A nanobody against a LuxR family regulator

We start with a nanobody that lays its three CDR loops, and a little of its framework, across a largely helical face of its target, a LuxR family transcriptional regulator from Chloroflexota. Every structure and binding effect here is predicted by computation; none is measured in a laboratory.

Target sequence: MHEGQLSPRERDVARLVAGGMTNAEIARLLGLSASTVKHYVGSAIRKAGVSNRVALAIRLRSEESGFLTHCD

Starting nanobody: QVQLVESGGGLVQAGGSLRLSCAASGFTFFPLLMGWYRQAPGKQRELVAAILLFLGTEYADFVKGRFTISRGNAKNTVYLQMNSLSVEDTAVYYCATATYISGSSRRGIYWGQGTQVTVSS

In silico complex, binder last:
């Protein structure tokens, strides 16, 4: 994963996607418009080098397992 | 089982201060978001303030500068310090978290029961 390419906003939005949340839910939680959330999701998909939203979530769940281990 | 319990609400005069607390339990992973939301009668629930993993603290435009969100020790508690309160701040305040629930049909968003804040003029 080219995580260094994701902005803090893109990383937070992508993690919420991996948590199973819809763009509408993310927009409400972050005080953003749905179109703004869609933009961040699309940008995260491109930067991650994956084909779609599901692939993005799978990639981030792999990294999250390693991330949670390293938070010790 | 995620549980969120709000406290610290009450009646306060305009210009006054309150500190809300949210005690959270039941996580096996770090939350993706912990935040405060409010709902006045007849209105939609709206963001007040949130703490995110990467972006850090976020505030709604209407509360920036008056309210401060912070975490307590052990990652299990969040606070909302509310200063310079006005009648327009009267609402039920809810704590919320977004977290992973691997293998669950739930959406991973959890809400507390809410605590009433009433600002009198």
């Amino acid at each position: 994963m080219h995580e260094g390419q994701l902005s803090p906003r893109e990383r937070d939005v992508a993690r919420l996607v991996a948590g199973g949340m819809t763009n509408a839910e993310i927009a409400r939680l972050l005080g953003l418009s749905a179109s703004t959330v869609k933009h961040y999701v699309g940008s995260a998909i491109r930067k991650a080098g994956v084909s779609n939203r599901v692939a993005l979530a799978i990639r981030l769940r792999s990294e999250e397992s390693g991330f949670l281990t390293h938070c010790d | 089982q995620v549980q969120l319990v709000e406290s610290g609400g009450g009646l306060v005069q305009a210009g006054g201060s309150l500190r809300l607390s949210c005690a959270a339990s039941g996580f096996t992973f770090f939350p993706l978001l912990m935040g405060w939301y409010r709902q006045a009668p007849g209105k939609q629930r709206e963001l007040v303030a949130a703490i995110l993993l990467f972006l850090g603290t976020e505030y709604a435009d209407f509360v920036k500068g008056r309210f401060t969100i912070s975490r307590g020790n052990a990652k299990n508690t969040v606070y909302l310090q509310m200063n310079s309160l006005s009648v327009e701040d009267t609402a039920v305040y809810y704590c919320a978290t977004a977290t992973y629930i691997s293998g669950s049909s739930r959406r991973g968003i959890y809400w507390g029961q809410g605590t009433q804040v009433t600002v009198s003029s």

Residues are numbered sequentially along each chain, with no antibody scheme. In CDR1, L32 rests on target R15 and L16. CDR2 gathers around target D12, with E58 forming a salt bridge to target R9. Framework Y37 hydrogen-bonds to the backbone of target L29, and CDR3 covers target G19, M21 and E25. We compare each mutant with the best design so far, which we call the parent sequence.

Mutant 1 combines L33W, F54Y and I109T. In the parent, L33 grazes target L29 and L30, F54 lies against target P8, R11, D12 and R15, and I109 covers target M21, E25 and L29. The modelled interface deteriorates. No reliable pose emerges, and any of the three mutations could be responsible.

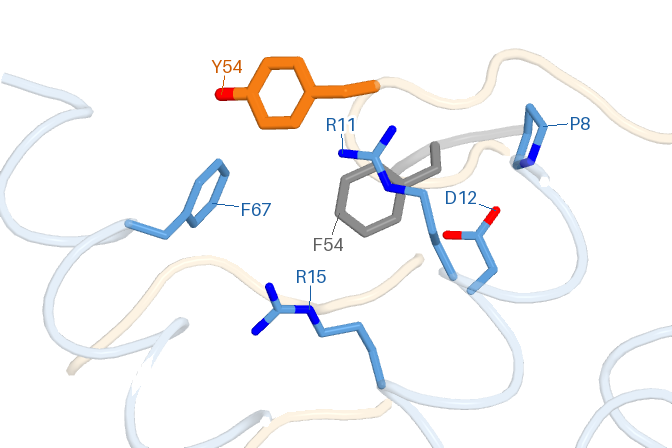
F54Y overlaid on the parent pose near target P8, R11, D12 and R15, with the old side chain gray, the new orange and target residues blue. These views use one predicted model apiece and draw its polar contacts as dashes; the discussion ignores those that don't recur across predictions.

Mutant 2 pairs Y100E with G108F. Y100 touches target A18 and G19 and hydrogen-bonds to target E64, while G108 brushes target M21. This is a poorer predicted binder, with an uncertain placement. Charge repulsion or bulk in place of a flexible glycine might contribute, but we cannot separate them.

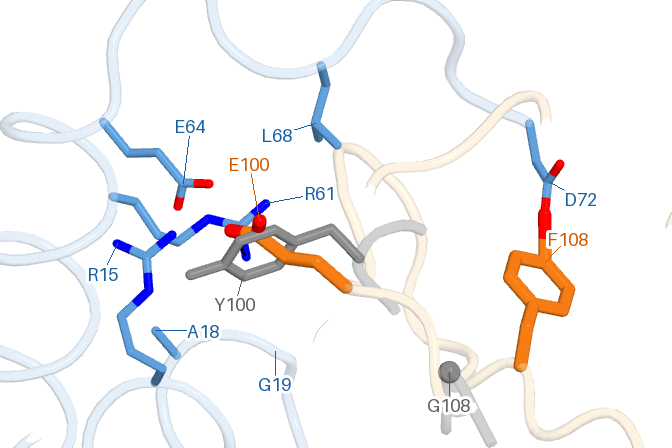
Y100E and G108F, with target A18, G19 and E64.

Mutant 3 carries F54R and R107S. F54 sits on the target helix running through P8 and R15, and R107 makes a salt bridge with target E25. Predicted binding is poorer. The pose is unresolved; an arginine may be unwelcome beside target R11 and R15, although neither mutation is tested alone.

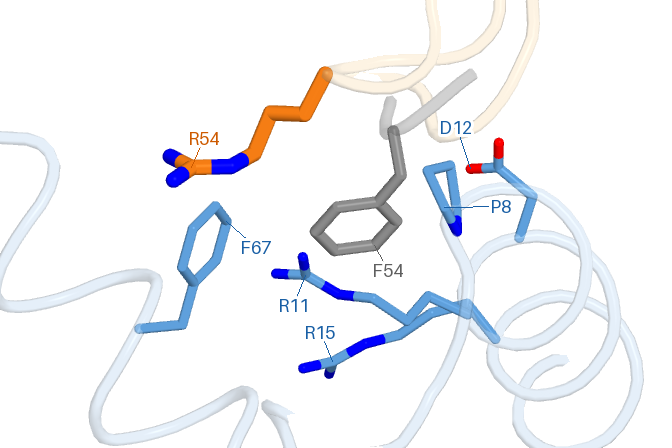
F54R overlaid on the parent pose near target P8, R11, D12 and R15.

Mutant 4 is L52W, at a leucine nestled against target D12 and L30. The interface deteriorates in the model, which no longer places the nanobody dependably. Tryptophan is probably too large for this space.

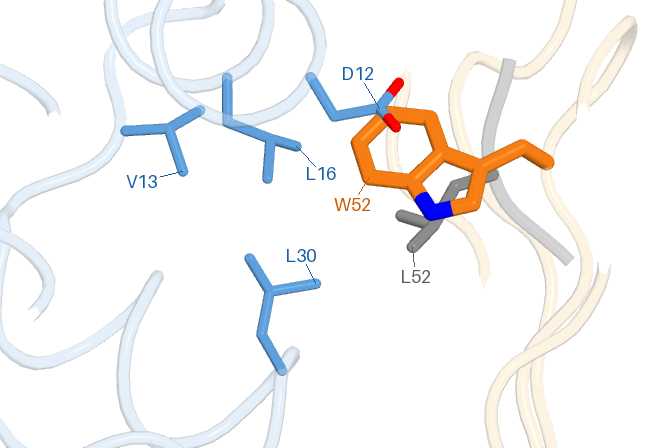
L52W overlaid on the parent pose near target D12, L16 and L30.

Mutant 5 is L55N. The leucine leans on target P8 and R9, and its backbone hydrogen-bonds to target D12. We get a poorer predicted binder with no settled pose. A short, polar amide plausibly cannot replace leucine's nonpolar contact with the proline ring and arginine stem.

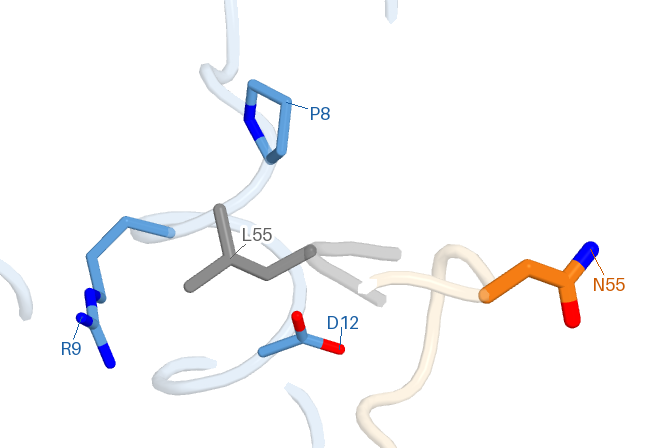
L55N overlaid on the parent pose near target P8, R9 and D12.

Mutant 6 brings together L33Y, Y100H and I109Y. L33 skims target L29 and L30, Y100 meets target A18, G19 and E64, and I109 rests on target M21, E25 and L29. The modelled interface deteriorates, leaving the contacts uncertain. Two new rings might crowd target L29, though no single mutation can be blamed.

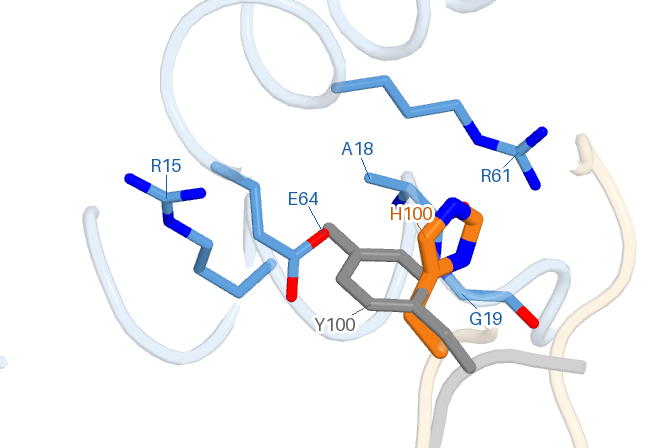
Y100H overlaid on the parent pose near target A18, G19 and E64.

Mutant 7 is A98R, replacing a methyl group that touches target M21. The result is a poorer predicted binder. Without a trustworthy pose, we can only infer that a long, charged side chain fits badly against this nonpolar patch.

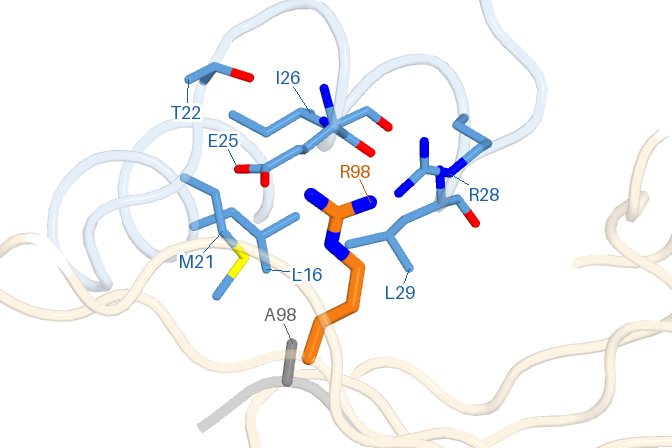
A98R overlaid on the parent pose near target L16, M21, E25 and L29.

Mutant 8, L55I, returns to the leucine on target P8 and R9. The modelled interface deteriorates, and the placement becomes unreliable. Since isoleucine and asparagine both fall short, leucine's shape seems to matter as well as its hydrophobicity.

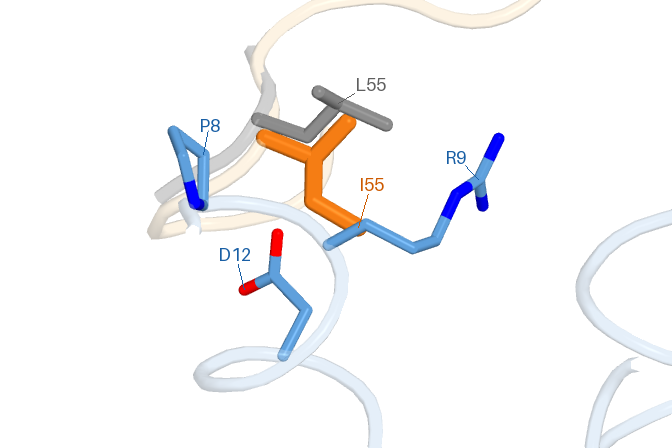
L55I overlaid on the parent pose near target P8, R9 and D12.

Mutant 9 makes the same swap in CDR1, L32I, where the leucine contacts target R15 and L16. Predicted binding is about the same. Isoleucine keeps both contacts and adds target F67, suggesting that this site accepts either shape. The starting design remains the parent sequence.

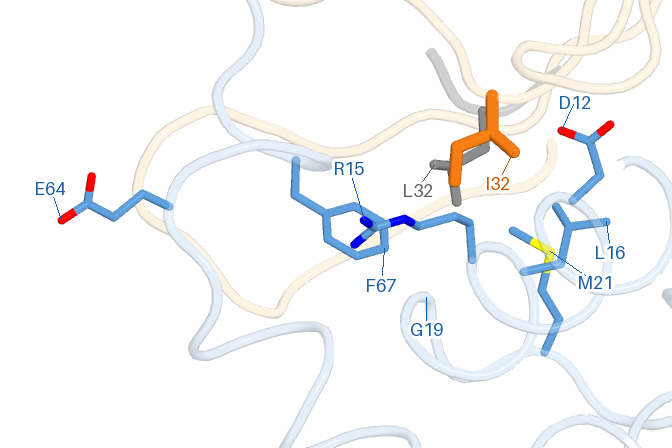
L32I, with target R15, L16 and F67.

Mutant 10 is Y100D, removing the ring that touches target A18 and G19 and its hydrogen bond to target E64. The modelled interface holds roughly level, and the parent stays. Aspartate forms a salt bridge with target R15 but sits near the like charge of target E64, so gains and losses may cancel.

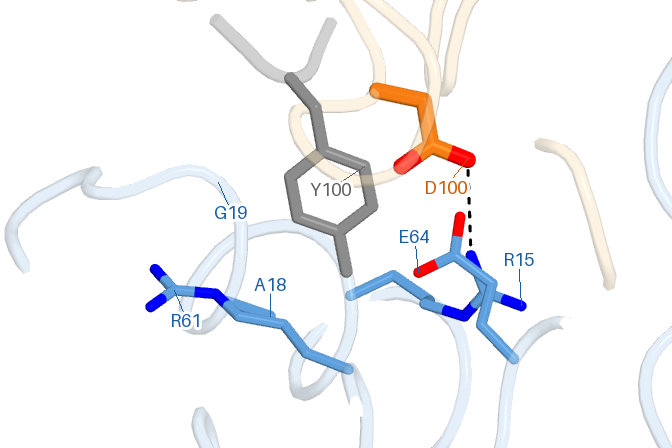
Y100D, with target R15, A18, G19 and E64.

Mutant 11 is R107T, at the arginine that lies against target E25 and pairs with its charge. The modelled interface improves greatly. T107 settles on target G19, and their backbones hydrogen-bond, while Y100 loses its packing on target A18, G19 and E64. The shorter side chain probably lets CDR3 approach the target loop, where glycine leaves the backbone accessible. This becomes the parent sequence.

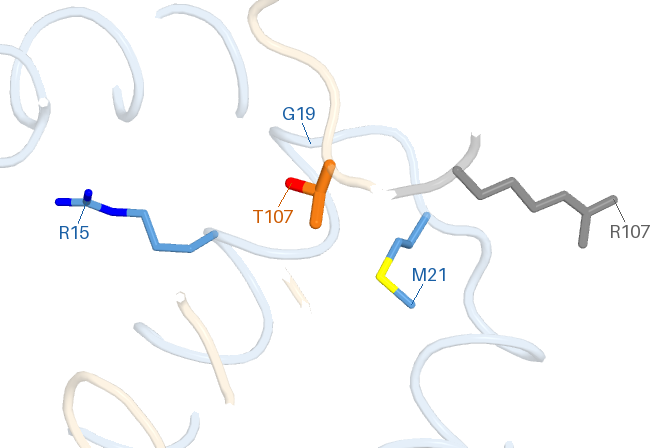
R107T near target R15, G19 and M21, with the old binder laid onto the new pose.

Mutant 12 is L53F, at a residue whose backbone hydrogen-bonds to target D12. It is a far poorer predicted binder, with no dependable pose. A backbone contact alone does not explain this; perhaps the ring disturbs the shape of CDR2.

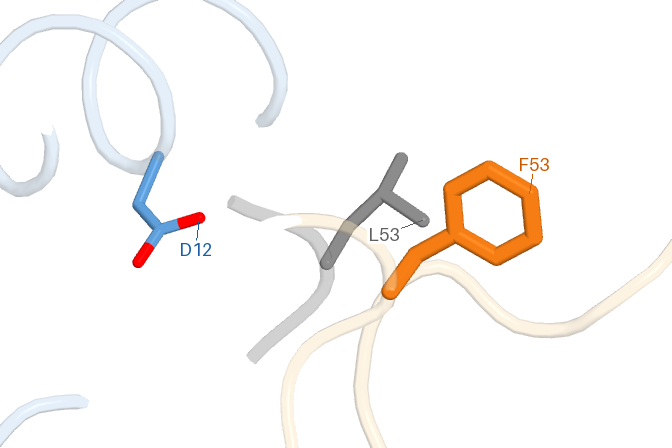
L53F, with target D12.

Mutant 13 combines F30S, Y100K and R106Y. In this parent, F30 only brushes target T69, Y100 has no lasting contact, and R106 grazes target G19 and G20. The modelled interface improves, and all three mutations go forward. Y106 rests on target G20, whereas S30 and K100 hold no steady contact. That packing may help, but the credit belongs to the set.

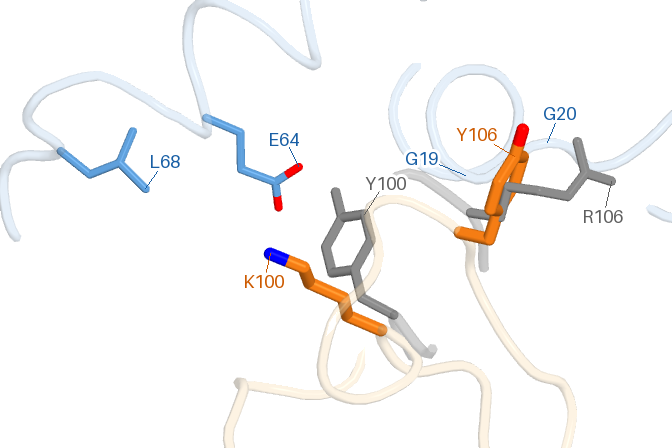
R106Y and Y100K, with target G19, G20 and E64.

Mutant 14 is K100R, at a lysine with no regular partner on the target. Predicted binding hardly changes, so we keep K100. Arginine finds no steady partner either, which likely explains the indifference.

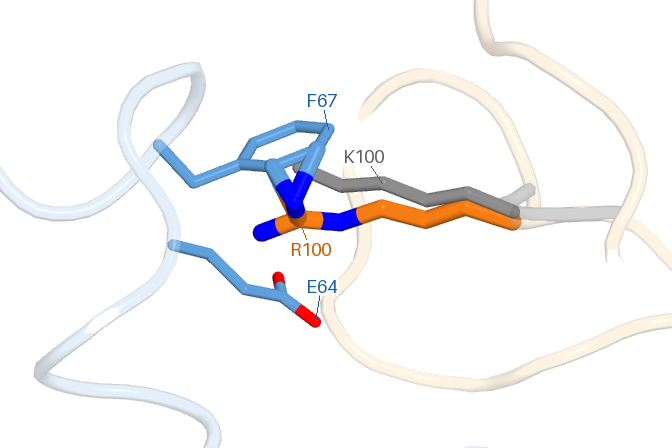
K100R, with target E64 and F67.

Mutant 15 is L33Q, at a leucine that now sits against target L29. The modelled interface deteriorates sharply, and no convincing pose remains. Glutamine would presumably bury a polar amide where two leucines had met.

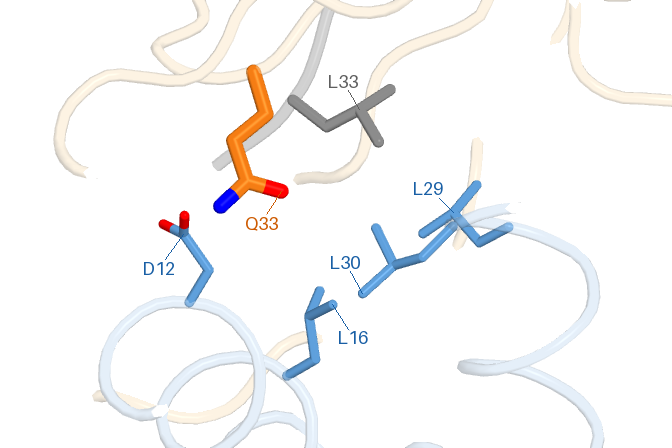
L33Q overlaid on the parent pose near target L16, L29 and L30.

Mutant 16 pairs S105I with Y106V. S105 contacts target R61, and Y106 lies on target G20. Here we have a much poorer predicted binder. I105 only skims target R61 and S65, and V106 scarcely reaches target R61, although binder L55 gains contact with target R9. Adjacent beta-branched residues may restrict the loop and loosen its fit.

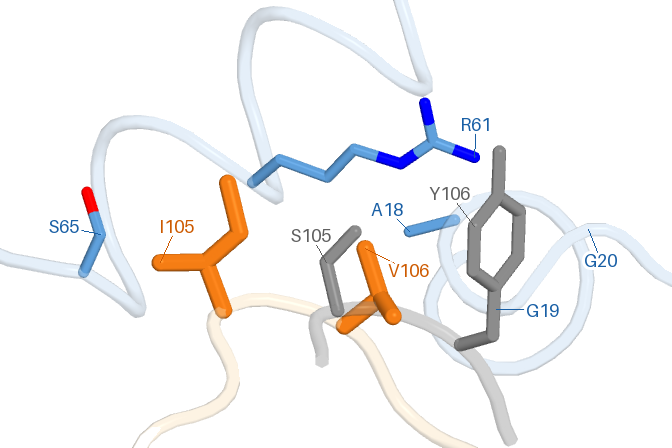
S105I and Y106V, with target G20, R61 and S65.

Mutant 17 carries A98R, S105M and I109V. A98 lightly touches target L16 and L29, S105 meets target R61, and I109 covers target M21 and L29. Predicted binding is far poorer, and the pose is uncertain. A98R is a reasonable suspect because it hurt on its own earlier, but the others may contribute.

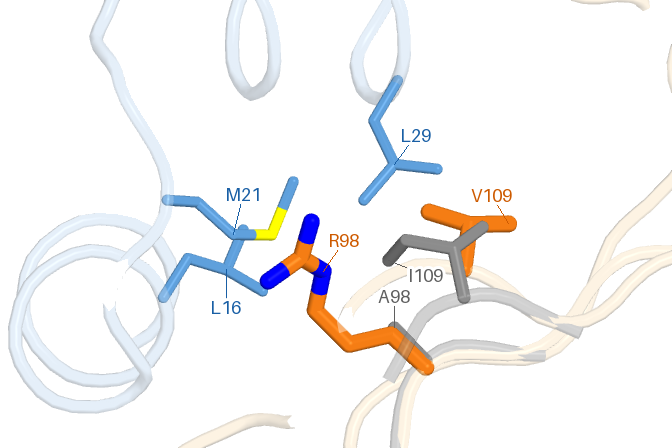
A98R and I109V overlaid on the parent pose near target L16, M21 and L29.

Mutant 18 is F54T. The phenylalanine spans target P8, R11 and D12, with a backbone hydrogen bond to that aspartate. The modelled interface deteriorates severely, giving no reliable placement. Threonine probably lacks the broad nonpolar face needed to cover this stretch of helix.

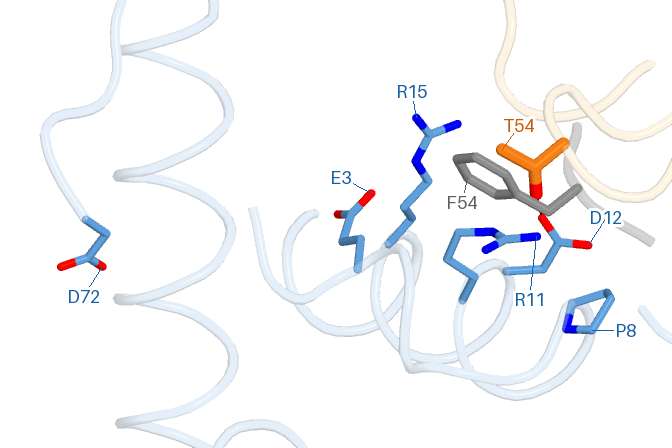
F54T, with target P8, R11, D12 and R15.

Mutant 19 pairs S105F with Y106R, changing the serine on target R61 and the tyrosine on target G20. It is a better predicted binder and becomes the parent sequence. F105 lies against target R61, while the restored R106 just brushes target G19. An aromatic ring suits an arginine's flat, charged group, which may explain the gain, though the two mutations arrive together.

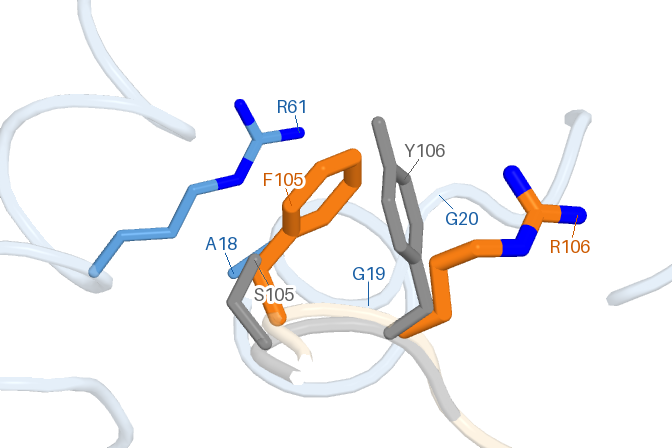
S105F and Y106R, with target G19, G20 and R61.

The best design overall is mutant 19, a far better predicted binder than the start, with a confidently modelled interface. Its net mutations are F30S, Y100K, S105F and R107T.

Final sequence: QVQLVESGGGLVQAGGSLRLSCAASGFTFSPLLMGWYRQAPGKQRELVAAILLFLGTEYADFVKGRFTISRGNAKNTVYLQMNSLSVEDTAVYYCATATKISGSFRTGIYWGQGTQVTVSS

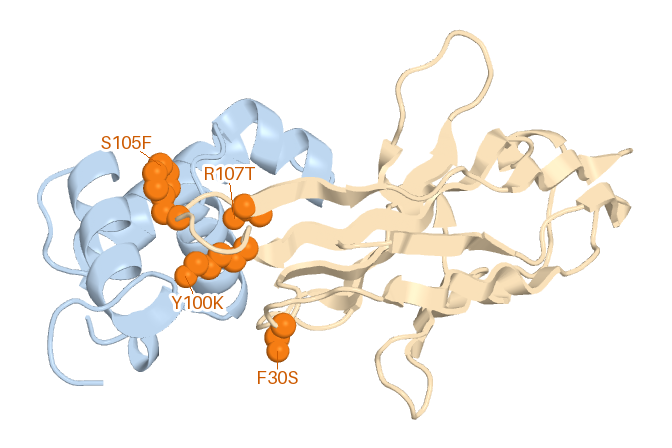
The final complex, with the target pale blue, the binder pale orange and side chains that differ from the start as orange spheres.

So what does this target want? Along its helix from P8 to L16, the predictions favor a hydrophobic CDR2 that offers backbone hydrogen bonds to target D12. That means phenylalanine at binder position 54 and leucines at 52, 53 and 55, with acidic E58 pairing with target R9, although E58 is never varied. Binder position 32 accepts leucine or isoleucine. Around target M21, L29 and L30, the favored design keeps aliphatic L33, L47 and I109, a small A98 and the hydrogen-bonding Y37.

In CDR3, the predictions most clearly favor threonine at 107, whose backbone pairs with target G19, even at the cost of a salt bridge. Phenylalanine at 105 against target R61 has more tentative support, and position 100 tolerates several side chains. The predictions argue against extra bulk at binder positions 52 and 53, a small residue at 54, a change of shape at 55, a polar amide at 33 and a long, charged side chain at 98.